Side-chain replacements in an antibody Fv against a DUF3144 protein

The target was a DUF3144 domain-containing protein from Gammaproteobacteria.

Target sequence: MTAPKTDDDLYWDQVDAFLEQANNACDNADPGVVAAALLNAAARFNAFVVAHASLDKKEFADDVEGTTHFISGRFRDQLKAHMEDYRDHYAELIGTREHPEG

Starting Fv: VH: EVKLLESGPGLVAPSESLSITCTISGFSITNQHFSWIRQPPGKGLEWLGVIYSGGSTRFNSLFKSRLSITRDNSKSQVFLEMDSLQTDDTAMYYCAKTTPYRGINYWGQGTSVTVSS VL: EIVMTQSPKFMSTSIGDRVNITCKATQNIKDYVTWYQQKPGQSPQALIFLAKFQSTGVPARFTGSGSGTDFTLTINNVKSEDLADYFCLQFYQTPLTFGSGTKLEIK

Structure prediction before any mutation:
């Protein structure tokens, strides 16, 4: 019997699961369309999480501007980090996939 | 009406333990996070720790060995326990609602704790 | 841990004046700052969150600015009810840490 998963393990398992689903969807759809769909879904679900954690409608309504700023800022930072990772490891991440073996 | 009410012993002898109950009314605490903060007389505020909606906790390392924070969602209560009190633990103690985008959002009324012989 | 250096510690001002209170962080904390007002005998009340967004019911004369390491709370057209202690909080990372506070008095 293994130890229960930590919150960090659960987070990364979920990230990996979403990425796997997106990669599989690219077999039958343009990757640009898949990326746009993911972005929309993420926006919708984050709005739900904020609403669910709010005291009431008034608090949620008053917080729309601040929470939109907060969540979009986190996304911007994550996107930049991943873009820089691709920049710094381009041959490893892209070149290997562009040159299939056997 | 939203209300956070701290209830504690008022006076504690040195080396004894402190227990404070925060009773919340006006909303469900099931999806909410709570911090404990204290304010010594004439001094700045000190964050003690947080308990998240799922029950996990984070503590200020300065107090970590002496602190316990727990919650009972069915009673709408959050609890602070602190061991081995000394006179410099004299302070106003607050519970407060905490969110990722505001930090500490809504404060209780506070309860005064004096540590003296 | 992140230290928030707040200034001034004490400020005496006249009704109608403009007041600036600053907090400086020891590292980049983006805009993860909340400003509080604590009137005598009361618990703190949030004024501004995420450096610039007003909390519900806060008068427009309270504004916040800054990002990174330098943050300012501005009180325009000071009124007698603004007599209070003011302080910042960083919530970029735990432990959460507060500025030392500014006591505002009306002369």
């Amino acid at each position: 019997m293994t130890a229960p998963k930590t919150d960090d393990d659960l987070y990364w398992d979920q990230v990996d699961a979403f990425l796997e689903q997106a990669n599989n969807a690219c077999d039958n759809a343009d990757p640009g369309v898949v990326a746009a769909a993911l972005l929309n879904a993420a926006a919708r679900f984050n709005a739900f999480v904020v609403a669910h954690a709010s005291l009431d409608k008034k608090e949620f309504a008053d917080d729309v501007e601040g929470t939109t700023h907060f969540i979009s800022g986190r996304f911007r930072d994550q996107l930049k980090a991943h873009m820089e990772d691709y920049r710094d490891h381009y041959a490893e991440l892209i070149g290997t996939r562009e040159h299939p073996e056997g | 009406e939203v209300k956070l009410l701290e209830s504690g012993p008022g006076l504690v002898a040195p080396s004894e333990s402190l227990s404070i109950t925060c009773t919340i009314s006006g909303f469900s605490i099931t999806n909410q996070h709570f911090s404990w903060i204290r304010q010594p007389p004439g001094k700045g505020l000190e964050w003690l720790g947080v308990i998240y909606s799922g029950g996990s906790t984070r503590f200020n390392s300065l107090f970590k060995s002496r602190l316990s924070i727990t919650r009972d969602n069915s009673k709408s209560q959050v609890f602070l326990e602190m061991d081995s009190l000394q006179t410099d633990d004299t302070a106003m103690y607050y519970c407060a609602k905490t969110t990722p985008y505001r930090g500490i959002n809504y404060w209780g009324q506070g309860t005064s704790v004096t540590v003296s012989s | 841990e992140i230290v928030m250096t707040q200034s001034p510690k004490f400020m005496s001002t006249s009704i109608g004046d403009r007041v600036n209170i600053t907090c400086k962080a020891t590292q980049n904390i983006k805009d993860y700052v909340t400003w509080y007002q604590q009137k005598p005998g009361q618990s703190p009340q949030a004024l501004i969150f995420l450096a610039k967004f007003q909390s519900t019911g806060v008068p427009a004369r309270f504004t916040g600015s800054g990002s990174g390491t330098d943050f300012t709370l501005t009180i325009n057209n000071v009124k007698s009810e603004d007599l209070a202690d003011y302080f910042c909080l960083q919530f970029y990372q735990t432990p959460l840490t507060f500025g030392s506070g500014t006591k505002l008095e009306i002369k």

All structures and binding outcomes here were computed, not measured.

Round 1 combined H:R102G and L:Y32M (H: heavy chain, L: light chain, each numbered sequentially; target residues have no prefix). The variant was predicted to bind less tightly than the starting design. H:R102 in CDR-H3 had formed a salt bridge with D63, and L:Y32 in CDR-L1 had packed against F70. No reliable pose emerged, and losing either the charge or the ring could have been responsible.

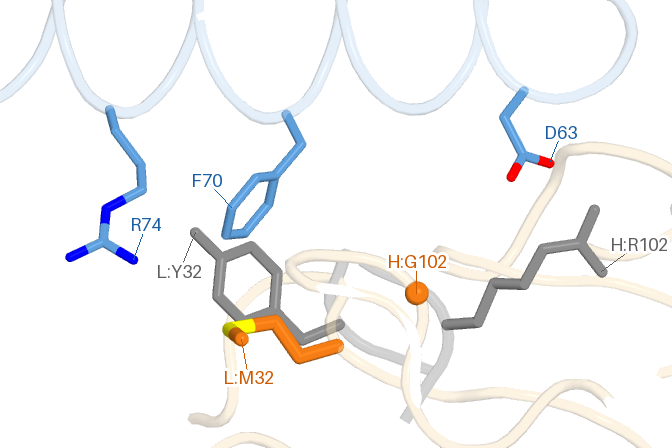
H:R102G and L:Y32M near D63, F70 and R74, with old side chains gray, new ones orange and target residues blue. In every panel, a dashed line is a polar contact in that particular model; the text counts only contacts that most of the models share.

Round 2 tried L:D31N with L:T56N, which the model estimated would diminish binding. L:D31 had hydrogen-bonded to target H69, and L:T56 in CDR-L2 to D62. Asparagine can also hydrogen-bond, but it lacks aspartate's charge and threonine's shape. The complex could not be placed confidently, leaving the cause open.

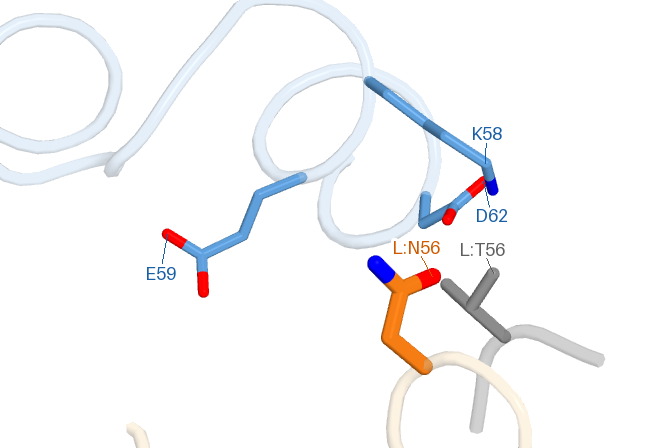
L:T56N beside K58, E59 and D62.

Round 3 paired H:K97R with L:F53N, and predicted binding was impaired. H:K97 in CDR-H3 had lain against target L55 and formed a salt bridge with E59, while L:F53 in CDR-L2 had covered E65, G66 and H69. Arginine kept the charge in a bulkier form, and asparagine gave up the broad ring. Neither could be assessed in the uncertain pose.

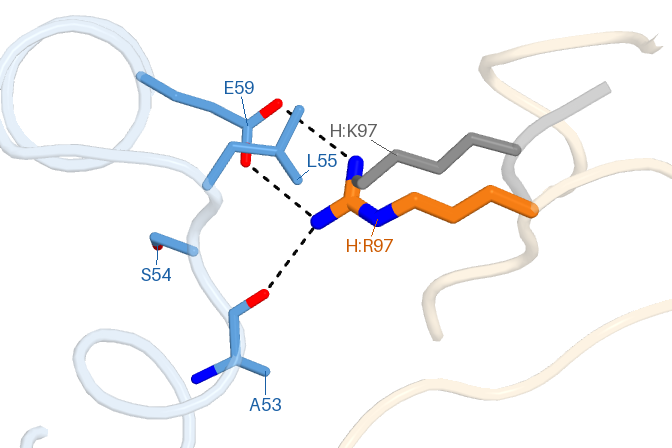
H:K97R beside A53, S54, L55 and E59.

Round 4 was L:L50W alone, and on this prediction it would weaken binding. The CDR-L2 leucine had packed against G66 and F70. Tryptophan may have been too large for that spot, though no dependable pose confirmed it.

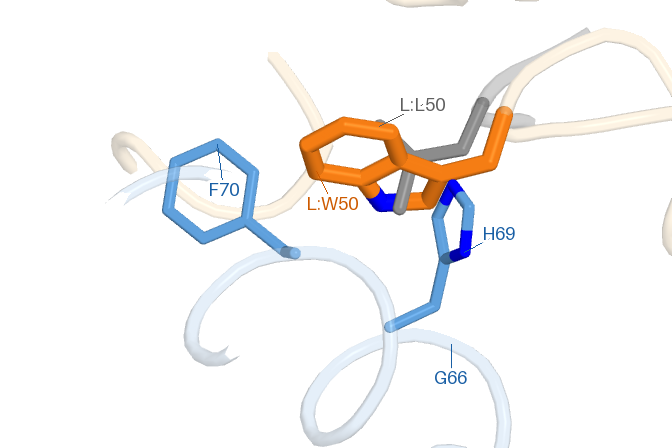
L:L50W laid onto the earlier design's pose, with G66, H69 and F70.

With H:F27L in round 5, the binder likely ranked alongside the current lead, still the starting design. Leucine at this CDR-H1 position touched target L55 just as phenylalanine had, suggesting that the hydrophobic contact did not require a ring. It was not carried forward.

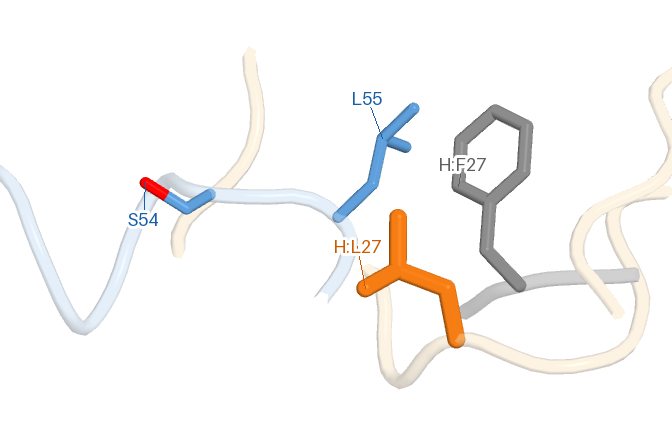
H:F27L beside S54 and L55.

In round 6, the binder bearing H:K97I and L:D31Y was predicted to engage less tightly than the current lead. Isoleucine removed the charge that had paired with E59, and tyrosine put a large ring where a small acid had bonded to H69. Either could have mattered, and the pose was unresolved.

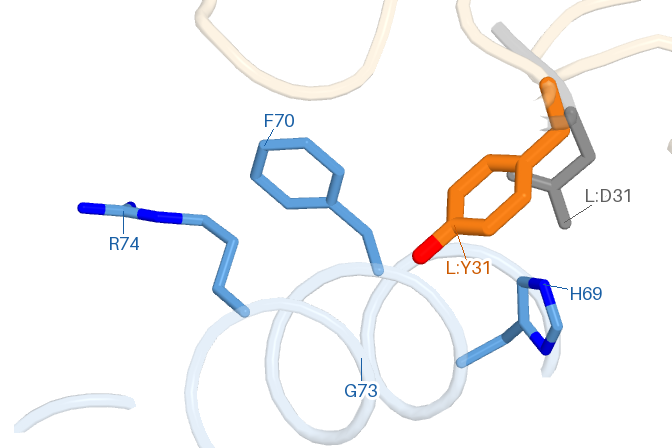
L:D31Y beside H69, F70, G73 and R74.

For round 7, the model estimated that H:F27I with L:D31L reduced binding, again without a trustworthy pose. Leucine could not reproduce the hydrogen bond from L:D31 to H69. That made it a suspect, but isoleucine branches closer to the backbone than the tolerated H:L27 and might also have fitted poorly against target L55.

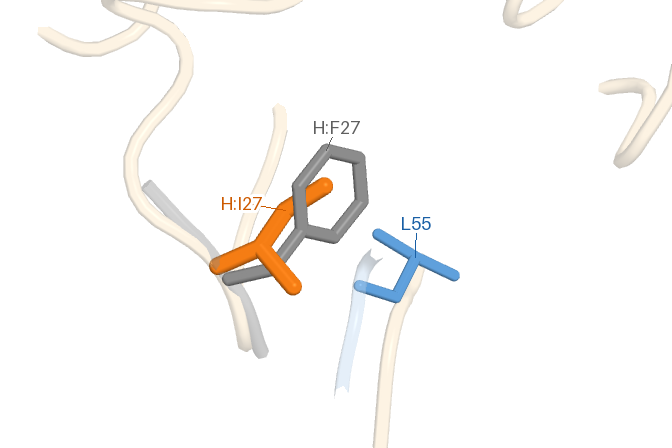
H:F27I laid onto the earlier design's pose, with target L55.

Round 8 brought H:I104V and H:N105D into CDR-H3, and predicted binding improved. Neither isoleucine nor valine at H:104 held a steady target contact. H:N105 had hydrogen-bonded to E59, whereas aspartate put a negative charge near that glutamate, normally a liability. These contacts did not explain the gain, and neither replacement was tested alone. The pair became the current lead.

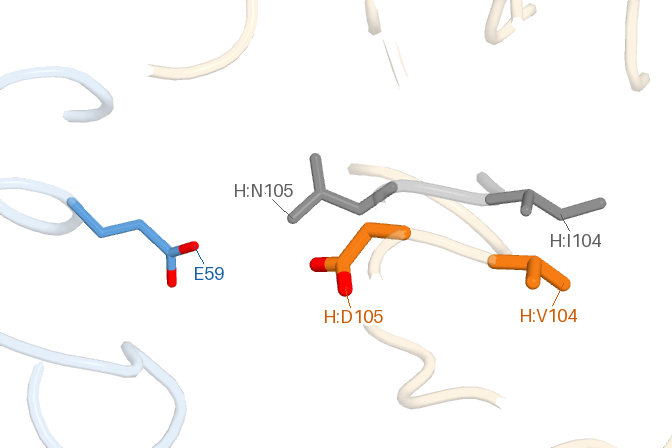
H:I104V and H:N105D near E59.

Round 9 combined H:K97H and L:F53Q, which on this prediction would make binding much weaker. In the current lead, H:K97 hydrogen-bonded to the A53 backbone and rested on target L55. Histidine is shorter and mostly neutral, and glutamine lacks the flat face L:F53 had laid over E65, G66 and H69. No credible pose was available to separate the effects.

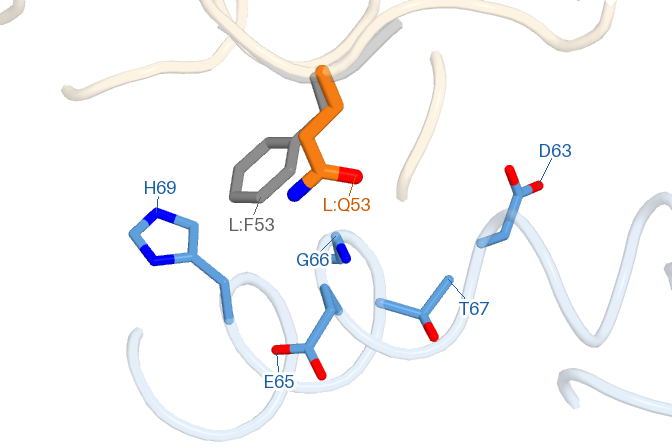
L:F53Q laid onto the earlier design's pose, with D63, E65, G66, T67 and H69.

With L:T56Y in round 10, the binder likely ranked below the current lead. Threonine had packed against D62 and hydrogen-bonded to it, while the longer tyrosine made both kinds of contact with K58 instead. H:Y101 also gained a hydrogen bond to D63. The new interactions apparently did not compensate for leaving D62.

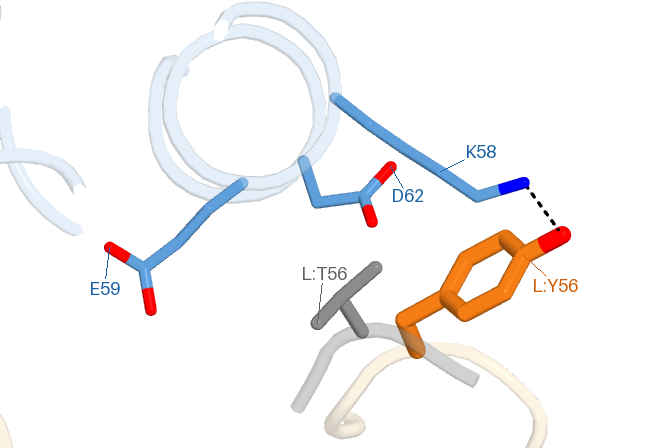
L:T56Y beside K58, E59 and D62.

In round 11, the binder bearing L:Y32L was predicted to hold the target far less tightly than the current lead. Tyrosine had packed against F70, and the leucine variant had no convincing pose. Together with the methionine in round 1, this suggested that hydrophobicity alone could not substitute for the aromatic side chain.

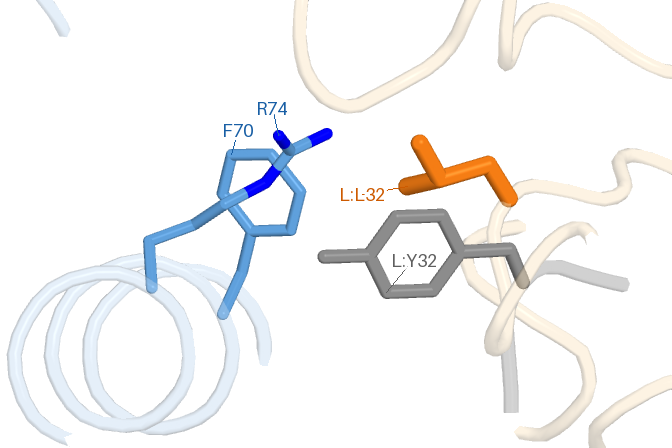
L:Y32L beside F70 and R74.

Round 12 tested L:F49Y, and the model estimated that it boosted binding. This framework phenylalanine, just before CDR-L2, had rested on G66. Tyrosine kept that contact, also packed against D63 and hydrogen-bonded to it, while L:T56 picked up contact with E59. The added hydroxyl probably helped by reaching an acid without sacrificing the ring. This became the current lead.

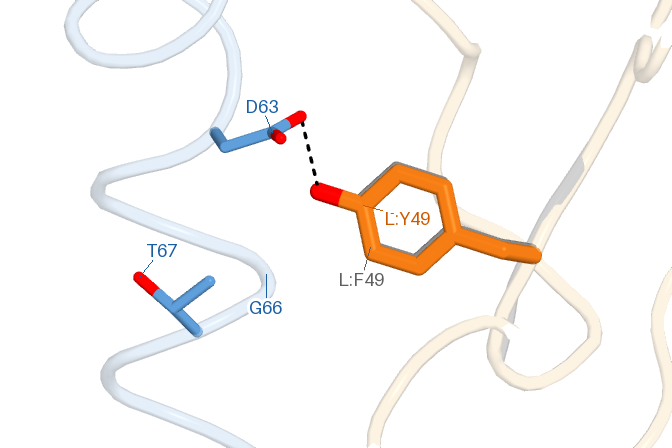
L:F49Y beside D63, G66 and T67.

Round 13 made the replacement H:R102K, which improved predicted binding. Arginine had formed a salt bridge with D63, whereas lysine paired with both E59 and D63. Its compact charged tip on a flexible chain seemingly sat better between the acids. It was carried forward into the current lead.

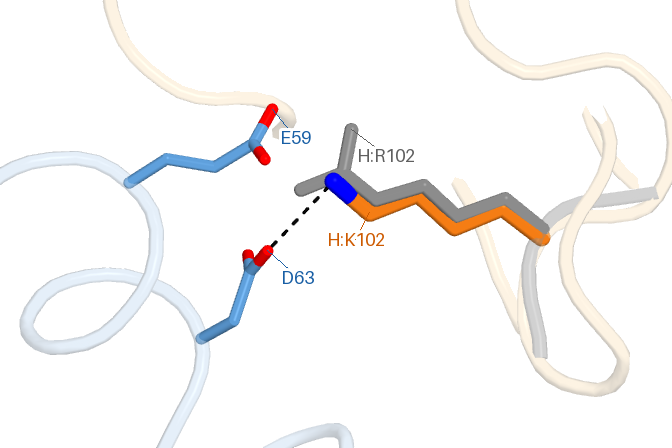
H:R102K beside E59 and D63.

Round 14 joined H:F27Y and H:Q32L in CDR-H1, and on this prediction binding would be about the same. Tyrosine stayed against target L55 and added hydrogen bonds to the backbone of target H52 and S54. Leucine kept glutamine's packing on A53 but lost its bond to the H52 backbone. Gain and loss may have cancelled, and neither replacement was kept.

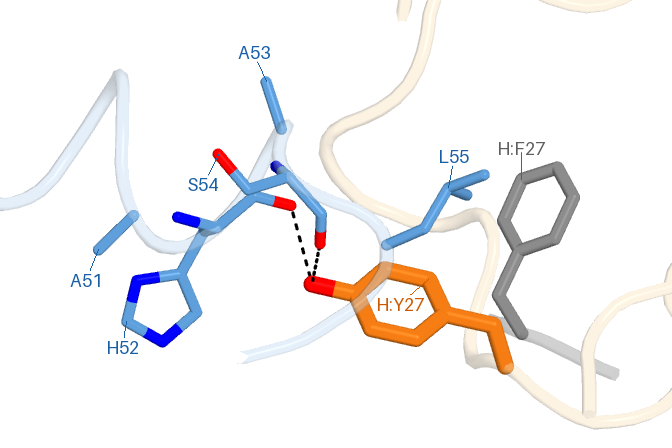
H:F27Y beside target A51, H52, A53, S54 and L55.

With H:Y101H in round 15, the binder likely ranked below the current lead. The CDR-H3 tyrosine had packed against V50, T67 and F70, while histidine reached only T67 and F70. The smaller, more polar ring probably filled this largely hydrophobic patch less well.

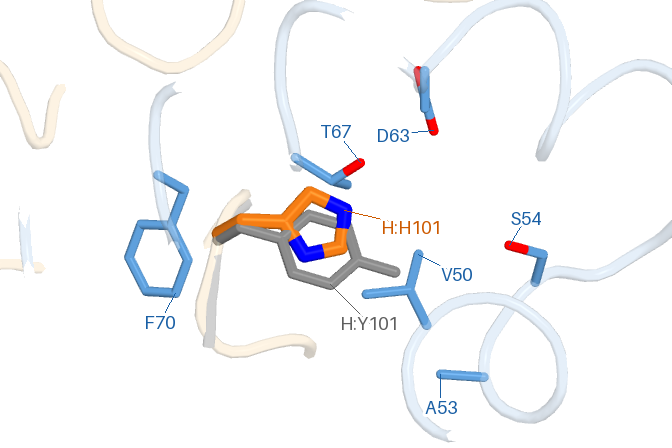
H:Y101H beside V50, A53, S54, D63, T67 and F70.

In round 16, the binder bearing L:F53Y and L:T56I was predicted to engage far less tightly than the current lead. Tyrosine still covered E65, G66 and H69, and isoleucine touched D62 but could not hydrogen-bond to it. Elsewhere, H:V2 left target L55, H:K97 lost its bond to A53, and H:Q32 switched its backbone bond from target H52 to A53. New contacts from H:Y101 to D63 and L:L50 to G66 evidently did not offset this. The lost D62 bond fitted round 10, but could not be singled out.

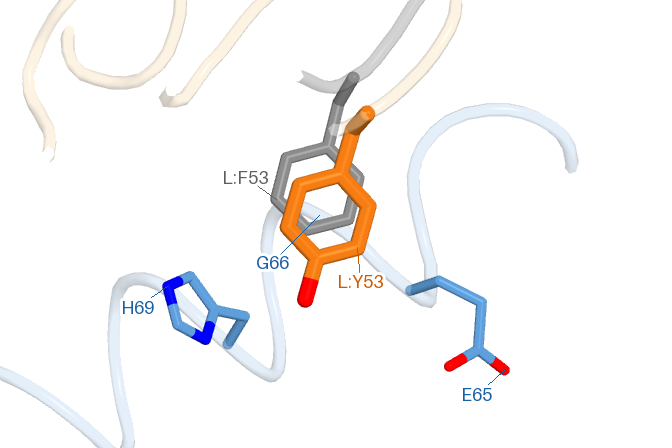
L:F53Y beside E65, G66 and H69.

For round 17, the model estimated that H:Y52D left binding essentially unchanged. Neither side chain at this CDR-H2 position contacted the target steadily, which probably explained the indifference. It was not kept.

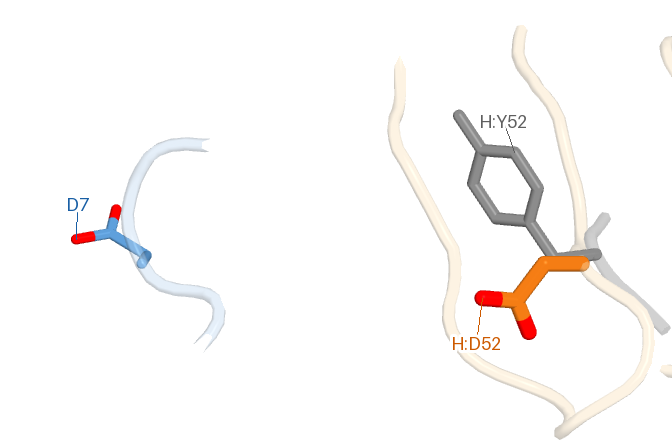
H:Y52D with target D7.

The best design overall came from round 13 and carried H:I104V, H:N105D, L:F49Y and H:R102K. It was predicted to bind far better than the start, with moderate confidence in the modelled interface.

Final Fv: VH: EVKLLESGPGLVAPSESLSITCTISGFSITNQHFSWIRQPPGKGLEWLGVIYSGGSTRFNSLFKSRLSITRDNSKSQVFLEMDSLQTDDTAMYYCAKTTPYKGVDYWGQGTSVTVSS VL: EIVMTQSPKFMSTSIGDRVNITCKATQNIKDYVTWYQQKPGQSPQALIYLAKFQSTGVPARFTGSGSGTDFTLTINNVKSEDLADYFCLQFYQTPLTFGSGTKLEIK

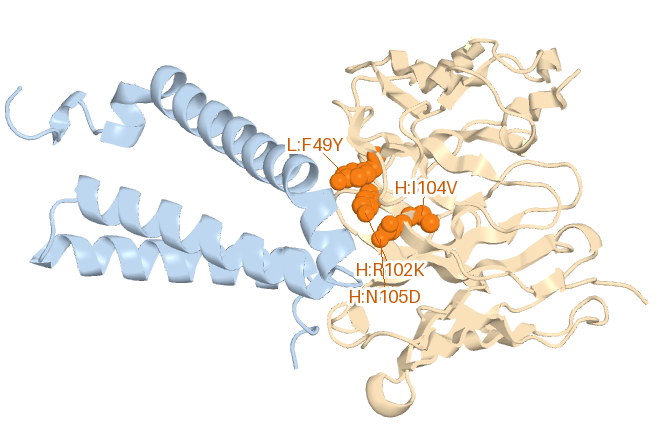
The final complex, with the target pale blue, the binder pale orange and side chains differing from the start as orange spheres.

Taken together, the predictions favored aromatic side chains at L:32 and H:101 against F70, with leucine rather than tryptophan at L:50. On the target's acidic stretch, they favored lysine at H:102 for E59 and D63, tyrosine at L:49 for D63 and G66, and a small hydrogen-bonding threonine at L:56 for D62. Target L55 accepted either phenylalanine or leucine at H:27.

H:K97, L:D31 and L:F53 looked worth preserving, although they were only ever changed in pairs with other replacements. H:V104 and H:D105 were likewise supported only together. The predictions argued against shrinking the rings around F70 or giving up the bond to D62, and a new hydrogen bond elsewhere was no guarantee of a better design.